Client: The target is the DUF5615 domain-containing protein from Uabimicrobium amorphum.

Target sequence: MIQYYFDIHVFGPVYDSLTKLGIDVLRGQDDGKDETADQNLLRRATELKRVLVTADKDFFEIASDFQNRGEYFCGIVYYRPIDITIRNMIEDLQLIAQLSEPEELCNLITFLPIRH

Starting binder: GEEKEIEFLKRQAKNNFERADEFFERRGGSDDDERELDVIVERFYSNGSPDEIEEIARKIQRIFFRAFLRALRRQ

Computed backbone of the complex, before any changes:
């Protein structure tokens, strides 16, 4: 089952609901990484074998840089708050966690929503 | 900057297409799914803004997940 690393801006109800559903989520604020630079956040998530969840478009350039130098990352799930409800975000993250293999997510970005 | 974003989004769209295409080859996607994918691929070779290329990557991913979830619900 995929495990997540949430950047500090992901809404608490998403974290609470996924945790209740048995999905393993670590938040950046609970990992002491609330002031960590974006590329180091991606490395930290990968060190913990977690897929990073973020709304920050800066990760497109960061992912490109990792890919260009052959640096592995466990993957990124990117969402836009304007495009997704909290309910749909929870459902999509649950589906990804339960149905995806790490090989399908690593070194890539997965866009939310996955079903719209 | 914008050039790196475009580079990434084109790579992402290509990877999403290859994943969908491989899935359809192995599992047999519907004719509608394959036709929709073909239409989107024609737009992939257009030079577009980052937003347009992202939309292409998202549509390809949606076609894949729709087909994948339908296959899982099969009795």

Consultant: The structures here are predicted, and every effect on binding is judged from those models rather than measured.

Client: What happens with Arg19→Val and Arg58→Ala in the binder?

Consultant: The variant ranks far lower, so the starting design remains the template. Arg19 in helix 1 and Arg58 in helix 3 hydrogen-bond to the target's backbone at Glu104 and Leu112, respectively, and Arg58 also lies against target Phe111. Neither short replacement can make such a bond. No reliable complex emerges, and either loss could be responsible.

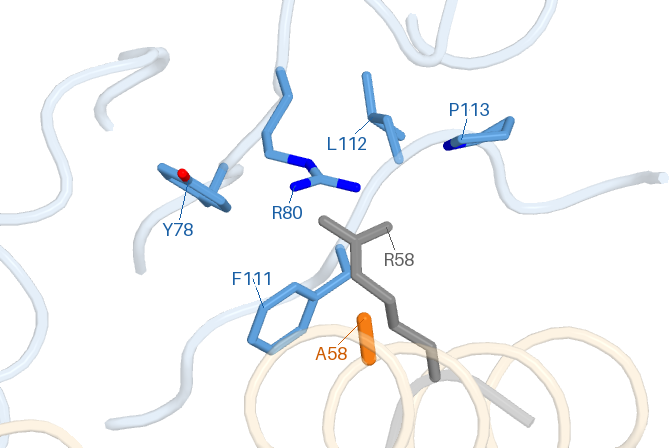
Arg58→Ala near target Arg80, Phe111 and Leu112, with the old side chain gray, the new one orange and target residues blue. Only one of the repeated predictions is pictured each time, with dashes for its possible hydrogen bonds; the discussion ignores those that don't recur across predictions.

Client: And Gly1→Ser with Arg62→Lys?

Consultant: This ranks much worse. The binder's N-terminal residue loses its backbone hydrogen bond to target Glu61. In helix 3, Arg62 rests against target His116, whereas lysine only grazes that residue and Ile114. Lysine keeps the charge, so arginine's broad, flat tip may matter, though the two effects can't be separated.

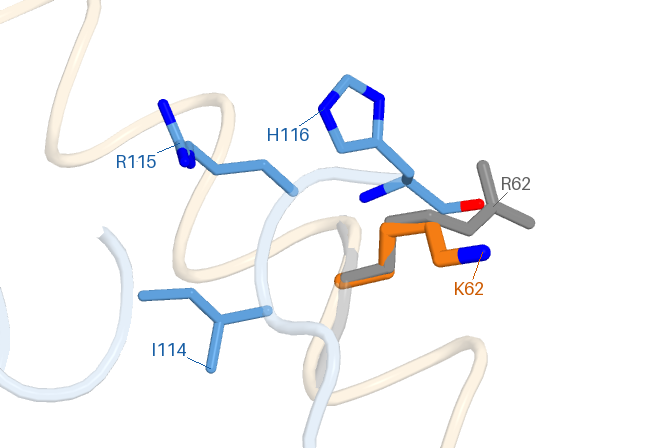
Arg62→Lys beside target Ile114, Arg115 and His116.

Client: What about Glu5→Gln alone?

Consultant: The modelled interaction gets much weaker. Glu5, in helix 1, forms a salt bridge with target Lys57 and touches target Phe60. Glutamine is nearly the same shape and still touches the ring, but it is neutral. That points to the lost charge pair as the cause.

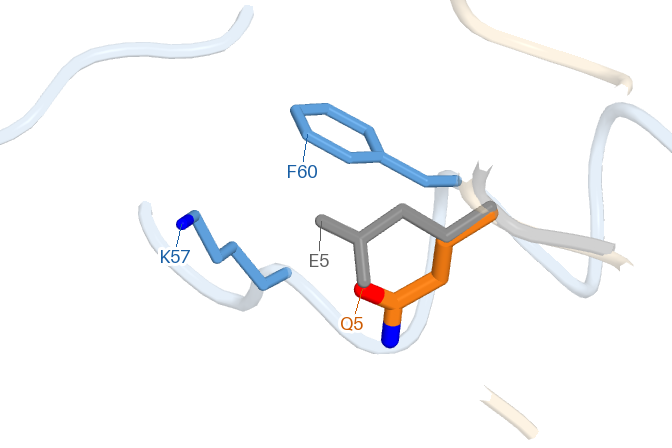
Glu5→Gln with target Lys57 and Phe60.

Client: How do Arg11→Phe, Glu54→Arg and Phe65→Met fare together?

Consultant: The calculation strongly disfavors them and finds no dependable placement. Phenylalanine can't supply the hydrogen bonds from Arg11, in helix 1, to target Gln67 and Asn68. In helix 3, Glu54 pairs with target Arg80, which an arginine would be expected to repel, and methionine removes the ring lying against target Thr110 and Ile114. Any of these could contribute.

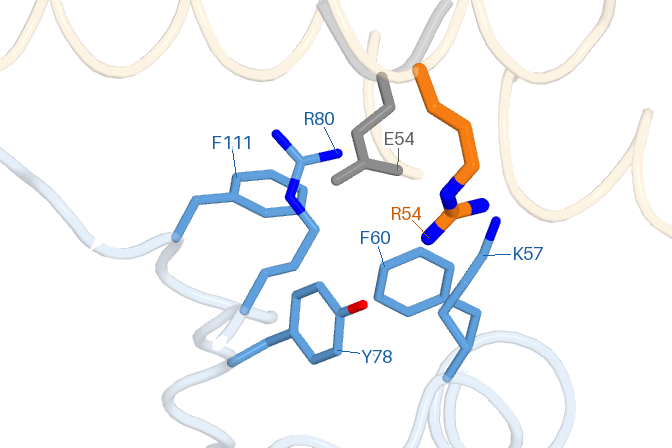
Glu54→Arg, overlaid on the template's pose, near target Phe60, Arg80 and Phe111.

Client: What do Phe8→Gln and Phe65→Lys do?

Consultant: They rank far lower. In helix 1, Phe8 covers target Phe60, Ala63, Ser64, Gln67 and Ile109; glutamine touches Phe60 and Glu61 and hydrogen-bonds to Ser64. Lys65 keeps Ile114 but loses Thr110. The binder shifts, and its Gln12 gains hydrogen bonds while its Lys4 loses a salt bridge to target Asp65. The new polar contacts apparently don't make up for what is lost.

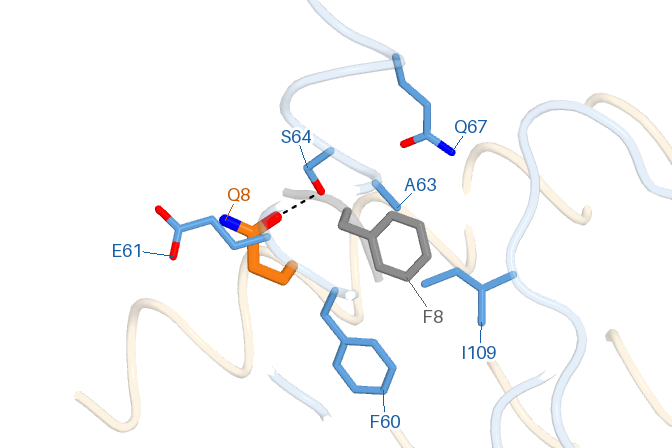
Phe8→Gln among target Phe60, Ala63, Ser64, Gln67 and Ile109.

Client: Take Glu7→Leu, Arg11→Tyr and Arg62→Thr.

Consultant: That variant ranks much worse, with no trustworthy complex. Glu7 and Arg11, a turn apart in helix 1, hydrogen-bond to the target's polar patch of Ser64, Gln67 and Asn68. Leucine can't do that, and tyrosine is a stiff substitute for arginine. Threonine is probably too short to reach target His116, so the blame stays unassigned.

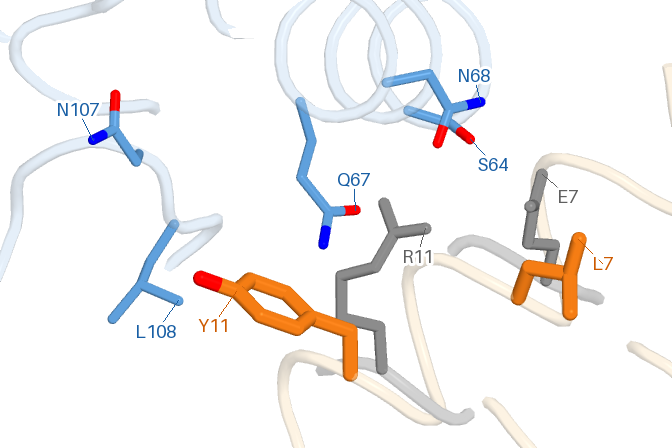
Arg11→Tyr and Glu7→Leu near target Ser64, Gln67 and Asn68.

Client: And Gly1→Ser with Leu72→Ile?

Consultant: This ranks higher and becomes the template. Ser1 keeps the backbone hydrogen bond to target Glu61, and Ile72, late in helix 3, meets target Leu99 as leucine does, so the contacts don't explain the gain. Since serine is acceptable here, Arg62→Lys becomes the likelier culprit in their earlier pairing.

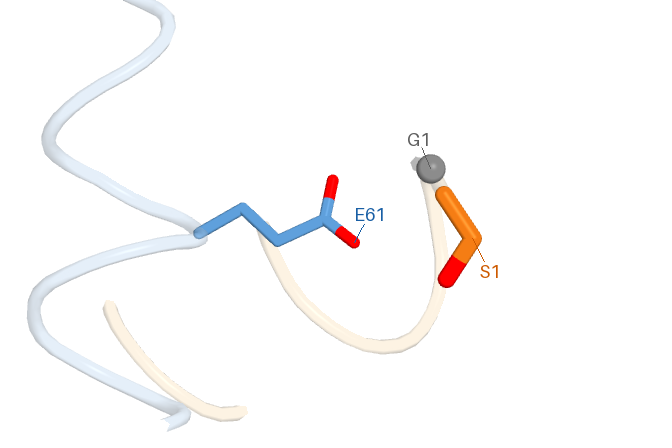
Gly1→Ser next to target Glu61.

Client: What comes of Arg11→Thr and Arg62→Asn?

Consultant: Both together are heavily disfavored, and the binder's position becomes uncertain. Threonine is polar but probably can't span the distance to target Gln67 and Asn68. Arg62 only brushes target Ile114 and His116 in this template, so its visible contacts say little about what asparagine costs.

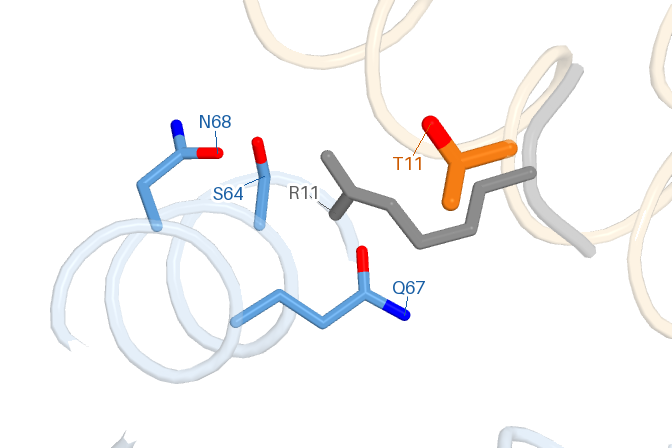
Arg11→Thr facing target Ser64, Gln67 and Asn68.

Client: How about Asn15→Arg with Arg58→Met?

Consultant: It ranks far below the template and yields no convincing complex. Asn15, in helix 1, sits against target Leu108, where arginine may be too bulky. Methionine moves Arg58's positive charge away from target Arg80, which sounds helpful, but it also gives up the hydrogen bond to the target's Leu112 backbone.

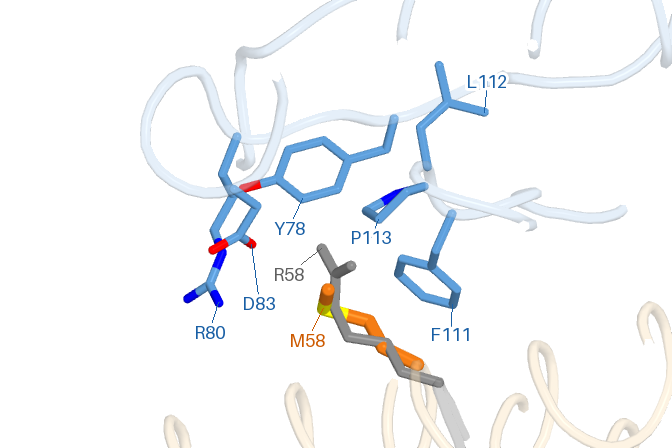
Arg58→Met near target Arg80, Asp83, Phe111 and Leu112.

Client: And Phe65→Tyr by itself?

Consultant: The modelled interaction gets stronger, and tyrosine is carried forward. The ring stays against target Ile114, though it no longer touches Thr110. The added hydroxyl could suit a partly polar setting, but this model shows no new bond to account for the improvement.

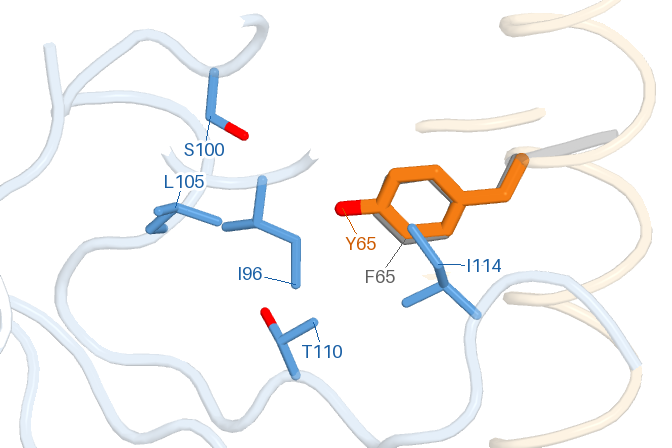
Phe65→Tyr among target Ile96, Ser100, Thr110 and Ile114.

Client: What about Gly29→Ala, Gln61→Asp and Ile72→Ala?

Consultant: The calculation favors this variant, so it is the new template. In helix 3, Asp61 keeps glutamine's hydrogen bond to the target's Phe111 backbone and now leans on Thr110 instead of Phe111. Ala72 hardly reaches target Leu99, and loop residue 29 has no lasting target contact either way. Binder Leu9 gains contact with Phe111, while Ser1 and Lys4 let go of target Glu61. The binder may sit better overall, but no single mutation can take the credit.

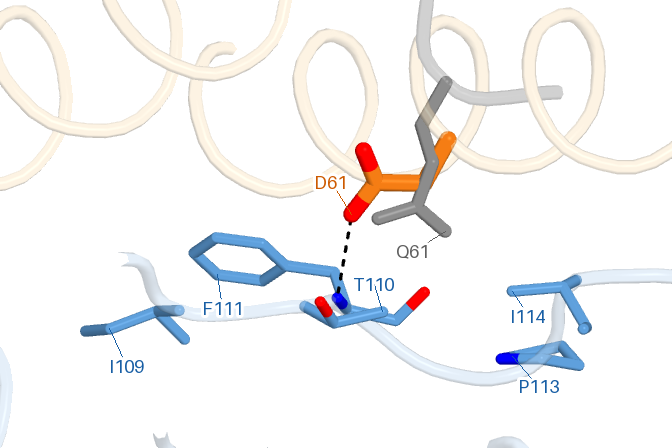
Gln61→Asp beside target Thr110 and Phe111.

Client: How do Gln12→Trp and Arg58→Val do?

Consultant: They rank much lower, without a reliable binding position. Gln12, in helix 1, now hydrogen-bonds to target Ser64 and Gln67 while fitting against Ile109 and Phe111; tryptophan probably crowds that space. Valine gives up the salt bridge Arg58 makes with target Asp83 in this template and has less reach toward Phe111 and Leu112.

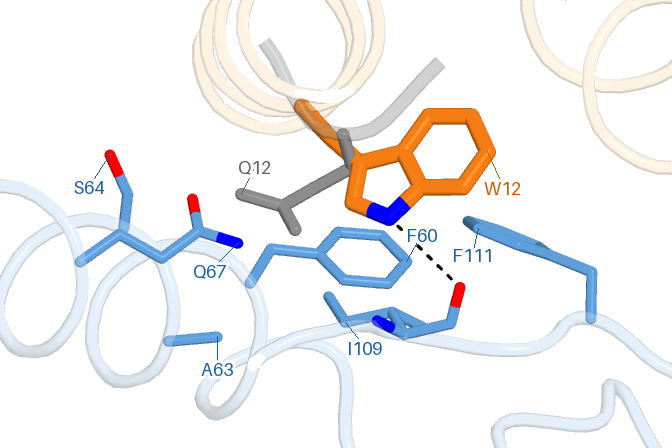
Gln12→Trp amid target Ser64, Gln67, Ile109 and Phe111.

Client: And Arg19→Phe with Tyr65→Leu?

Consultant: The pair is strongly disfavored, and the prediction settles on no clear arrangement. Arg19 hydrogen-bonds to target Thr110 and the Glu104 backbone. Tyr65 now lies against target Ile96 and Ile114 and hydrogen-bonds to Ser100, which may explain its earlier advantage. Both replacements offer nonpolar surface but neither can keep those bonds.

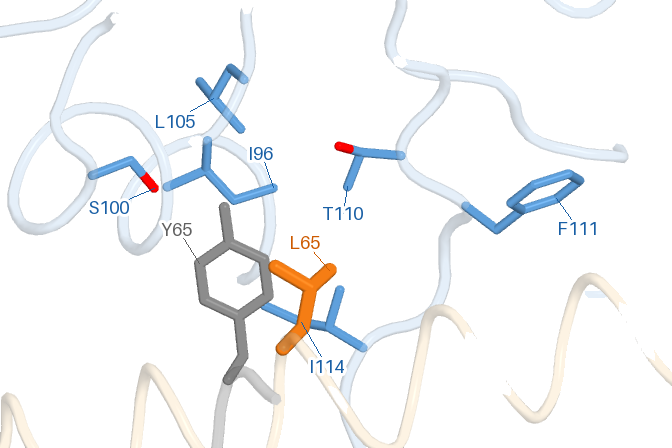
Tyr65→Leu near target Ile96, Ser100 and Ile114.

Client: What happens with Arg62→Pro and Ala72→Val?

Consultant: This ranks far worse, and the complex can't be placed with confidence. Proline removes Arg62's contact with target Ile114 and, lacking a backbone NH, probably distorts helix 3. Valine near target Leu99 seems the milder mutation, since larger side chains fit there in earlier templates.

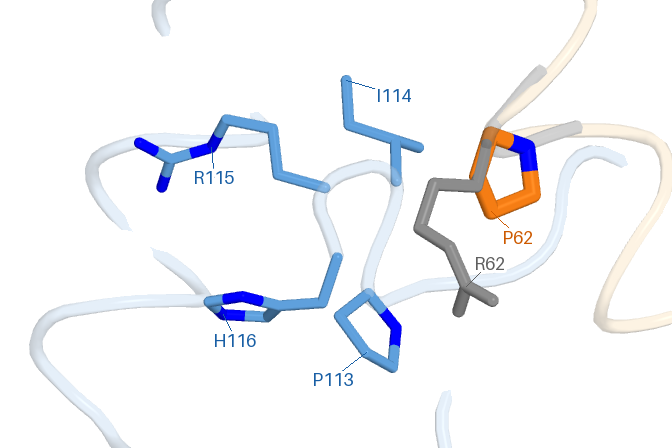
Arg62→Pro alongside target Ile114, Arg115 and His116.

Client: How about Phe8→His and Arg11→Lys?

Consultant: The ranking is about level, so the template stays. Histidine keeps phenylalanine's contacts with target Phe60, Glu61 and Ser64 and adds a hydrogen bond to Ser64. Lysine still bonds to target Asn68 but only touches Gln67. A ring and a long, positive hydrogen-bond donor seem enough, though a gain could be masking a loss.

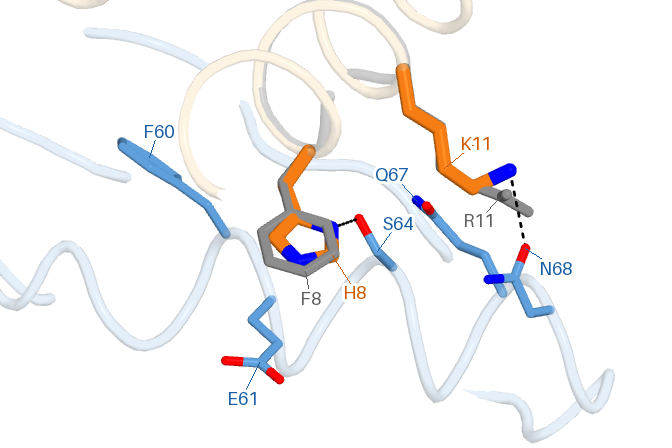
Phe8→His and Arg11→Lys with target Phe60, Ser64, Gln67 and Asn68.

Client: What do Arg27→Ala and Phe68→Lys bring?

Consultant: The variant ranks better and takes over as the template. Phe68, in helix 3, lies against target Leu99 and Glu104. Lysine's carbon chain keeps those contacts, while its amine adds a salt bridge to Glu104 and a hydrogen bond to the Leu99 backbone. That is the likely source of the gain, although Ala27 could help indirectly; like the arginine it replaces in helix 1, it stays clear of the target.

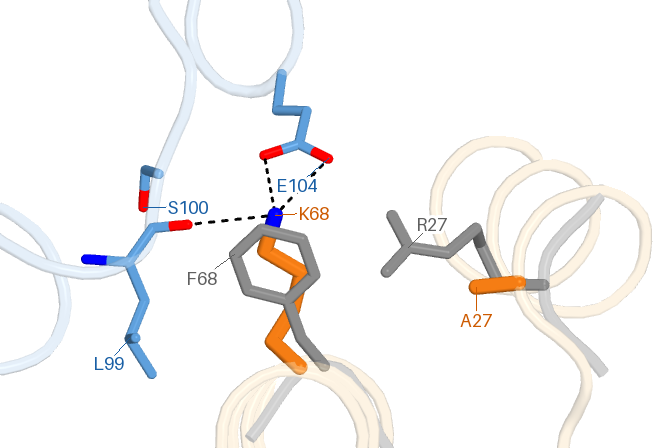
Phe68→Lys and Arg27→Ala, shown with target Leu99, Ser100 and Glu104.

Client: And Phe8→Met?

Consultant: It ranks about the same, and phenylalanine stays. Methionine keeps contact with target Glu61 and Ser64 but loses Phe60. Binder Lys4 regains its salt bridge to target Glu61, while Gln12 loses its bond to Ser64. These shifts may cancel, and a ring appears not to be essential here.

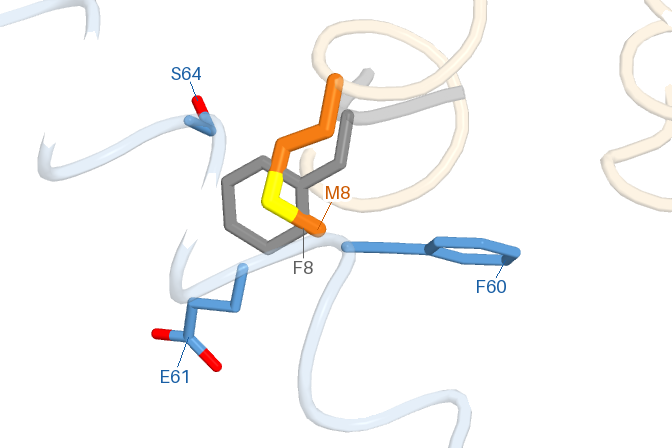
Phe8→Met beside target Phe60, Glu61 and Ser64.

Client: Which design comes out best overall?

Consultant: The current template, which ranks far above the start and has a confidently predicted interface. It carries Gly1→Ser, Arg27→Ala, Gly29→Ala, Gln61→Asp, Phe65→Tyr, Phe68→Lys and Leu72→Ala.

Final binder: SEEKEIEFLKRQAKNNFERADEFFERAGASDDDERELDVIVERFYSNGSPDEIEEIARKIDRIFYRAKLRAARRQ

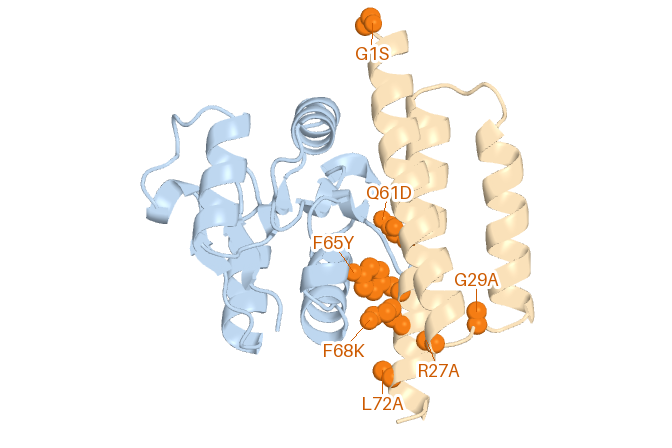
The whole final complex, with the target pale blue, the binder pale orange and side chains that differ from the start as orange spheres.

Client: So what does this target want from a binder?

Consultant: The predictions favor helices 1 and 3 covering the target's Phe60, Phe111 and Ile114, with well-matched polar groups around them. In helix 1, they favor a negative charge at position 5 for target Lys57, and Leu9 against the two target rings. Position 8 accepts phenylalanine or methionine, or histidine alongside Lys11. Long hydrogen-bond donors suit positions 11 and 19, reaching target Asn68 and the Glu104 backbone, respectively, while Gln12 bonds to target Ser64 and Gln67.

In helix 3, the favored design sets acidic Asp51 and Glu54 against target Arg80, Arg58 and Asp61 along the target's Thr110 to Leu112 stretch, and Arg62 by Ile114. Tyrosine at 65 combines nonpolar contact with a bond to target Ser100, and lysine at 68 pairs with target Glu104. Position 72 can be small.

The clearest thing to avoid is neutralizing Glu5. The predictions also disfavor replacing Arg19, Arg58 or Arg62, putting short or aromatic residues at 11, adding bulk at 12 or 15, reversing the charge at 54 and removing the ring at 65. Those warnings are less certain, because each comes from variants with more than one mutation.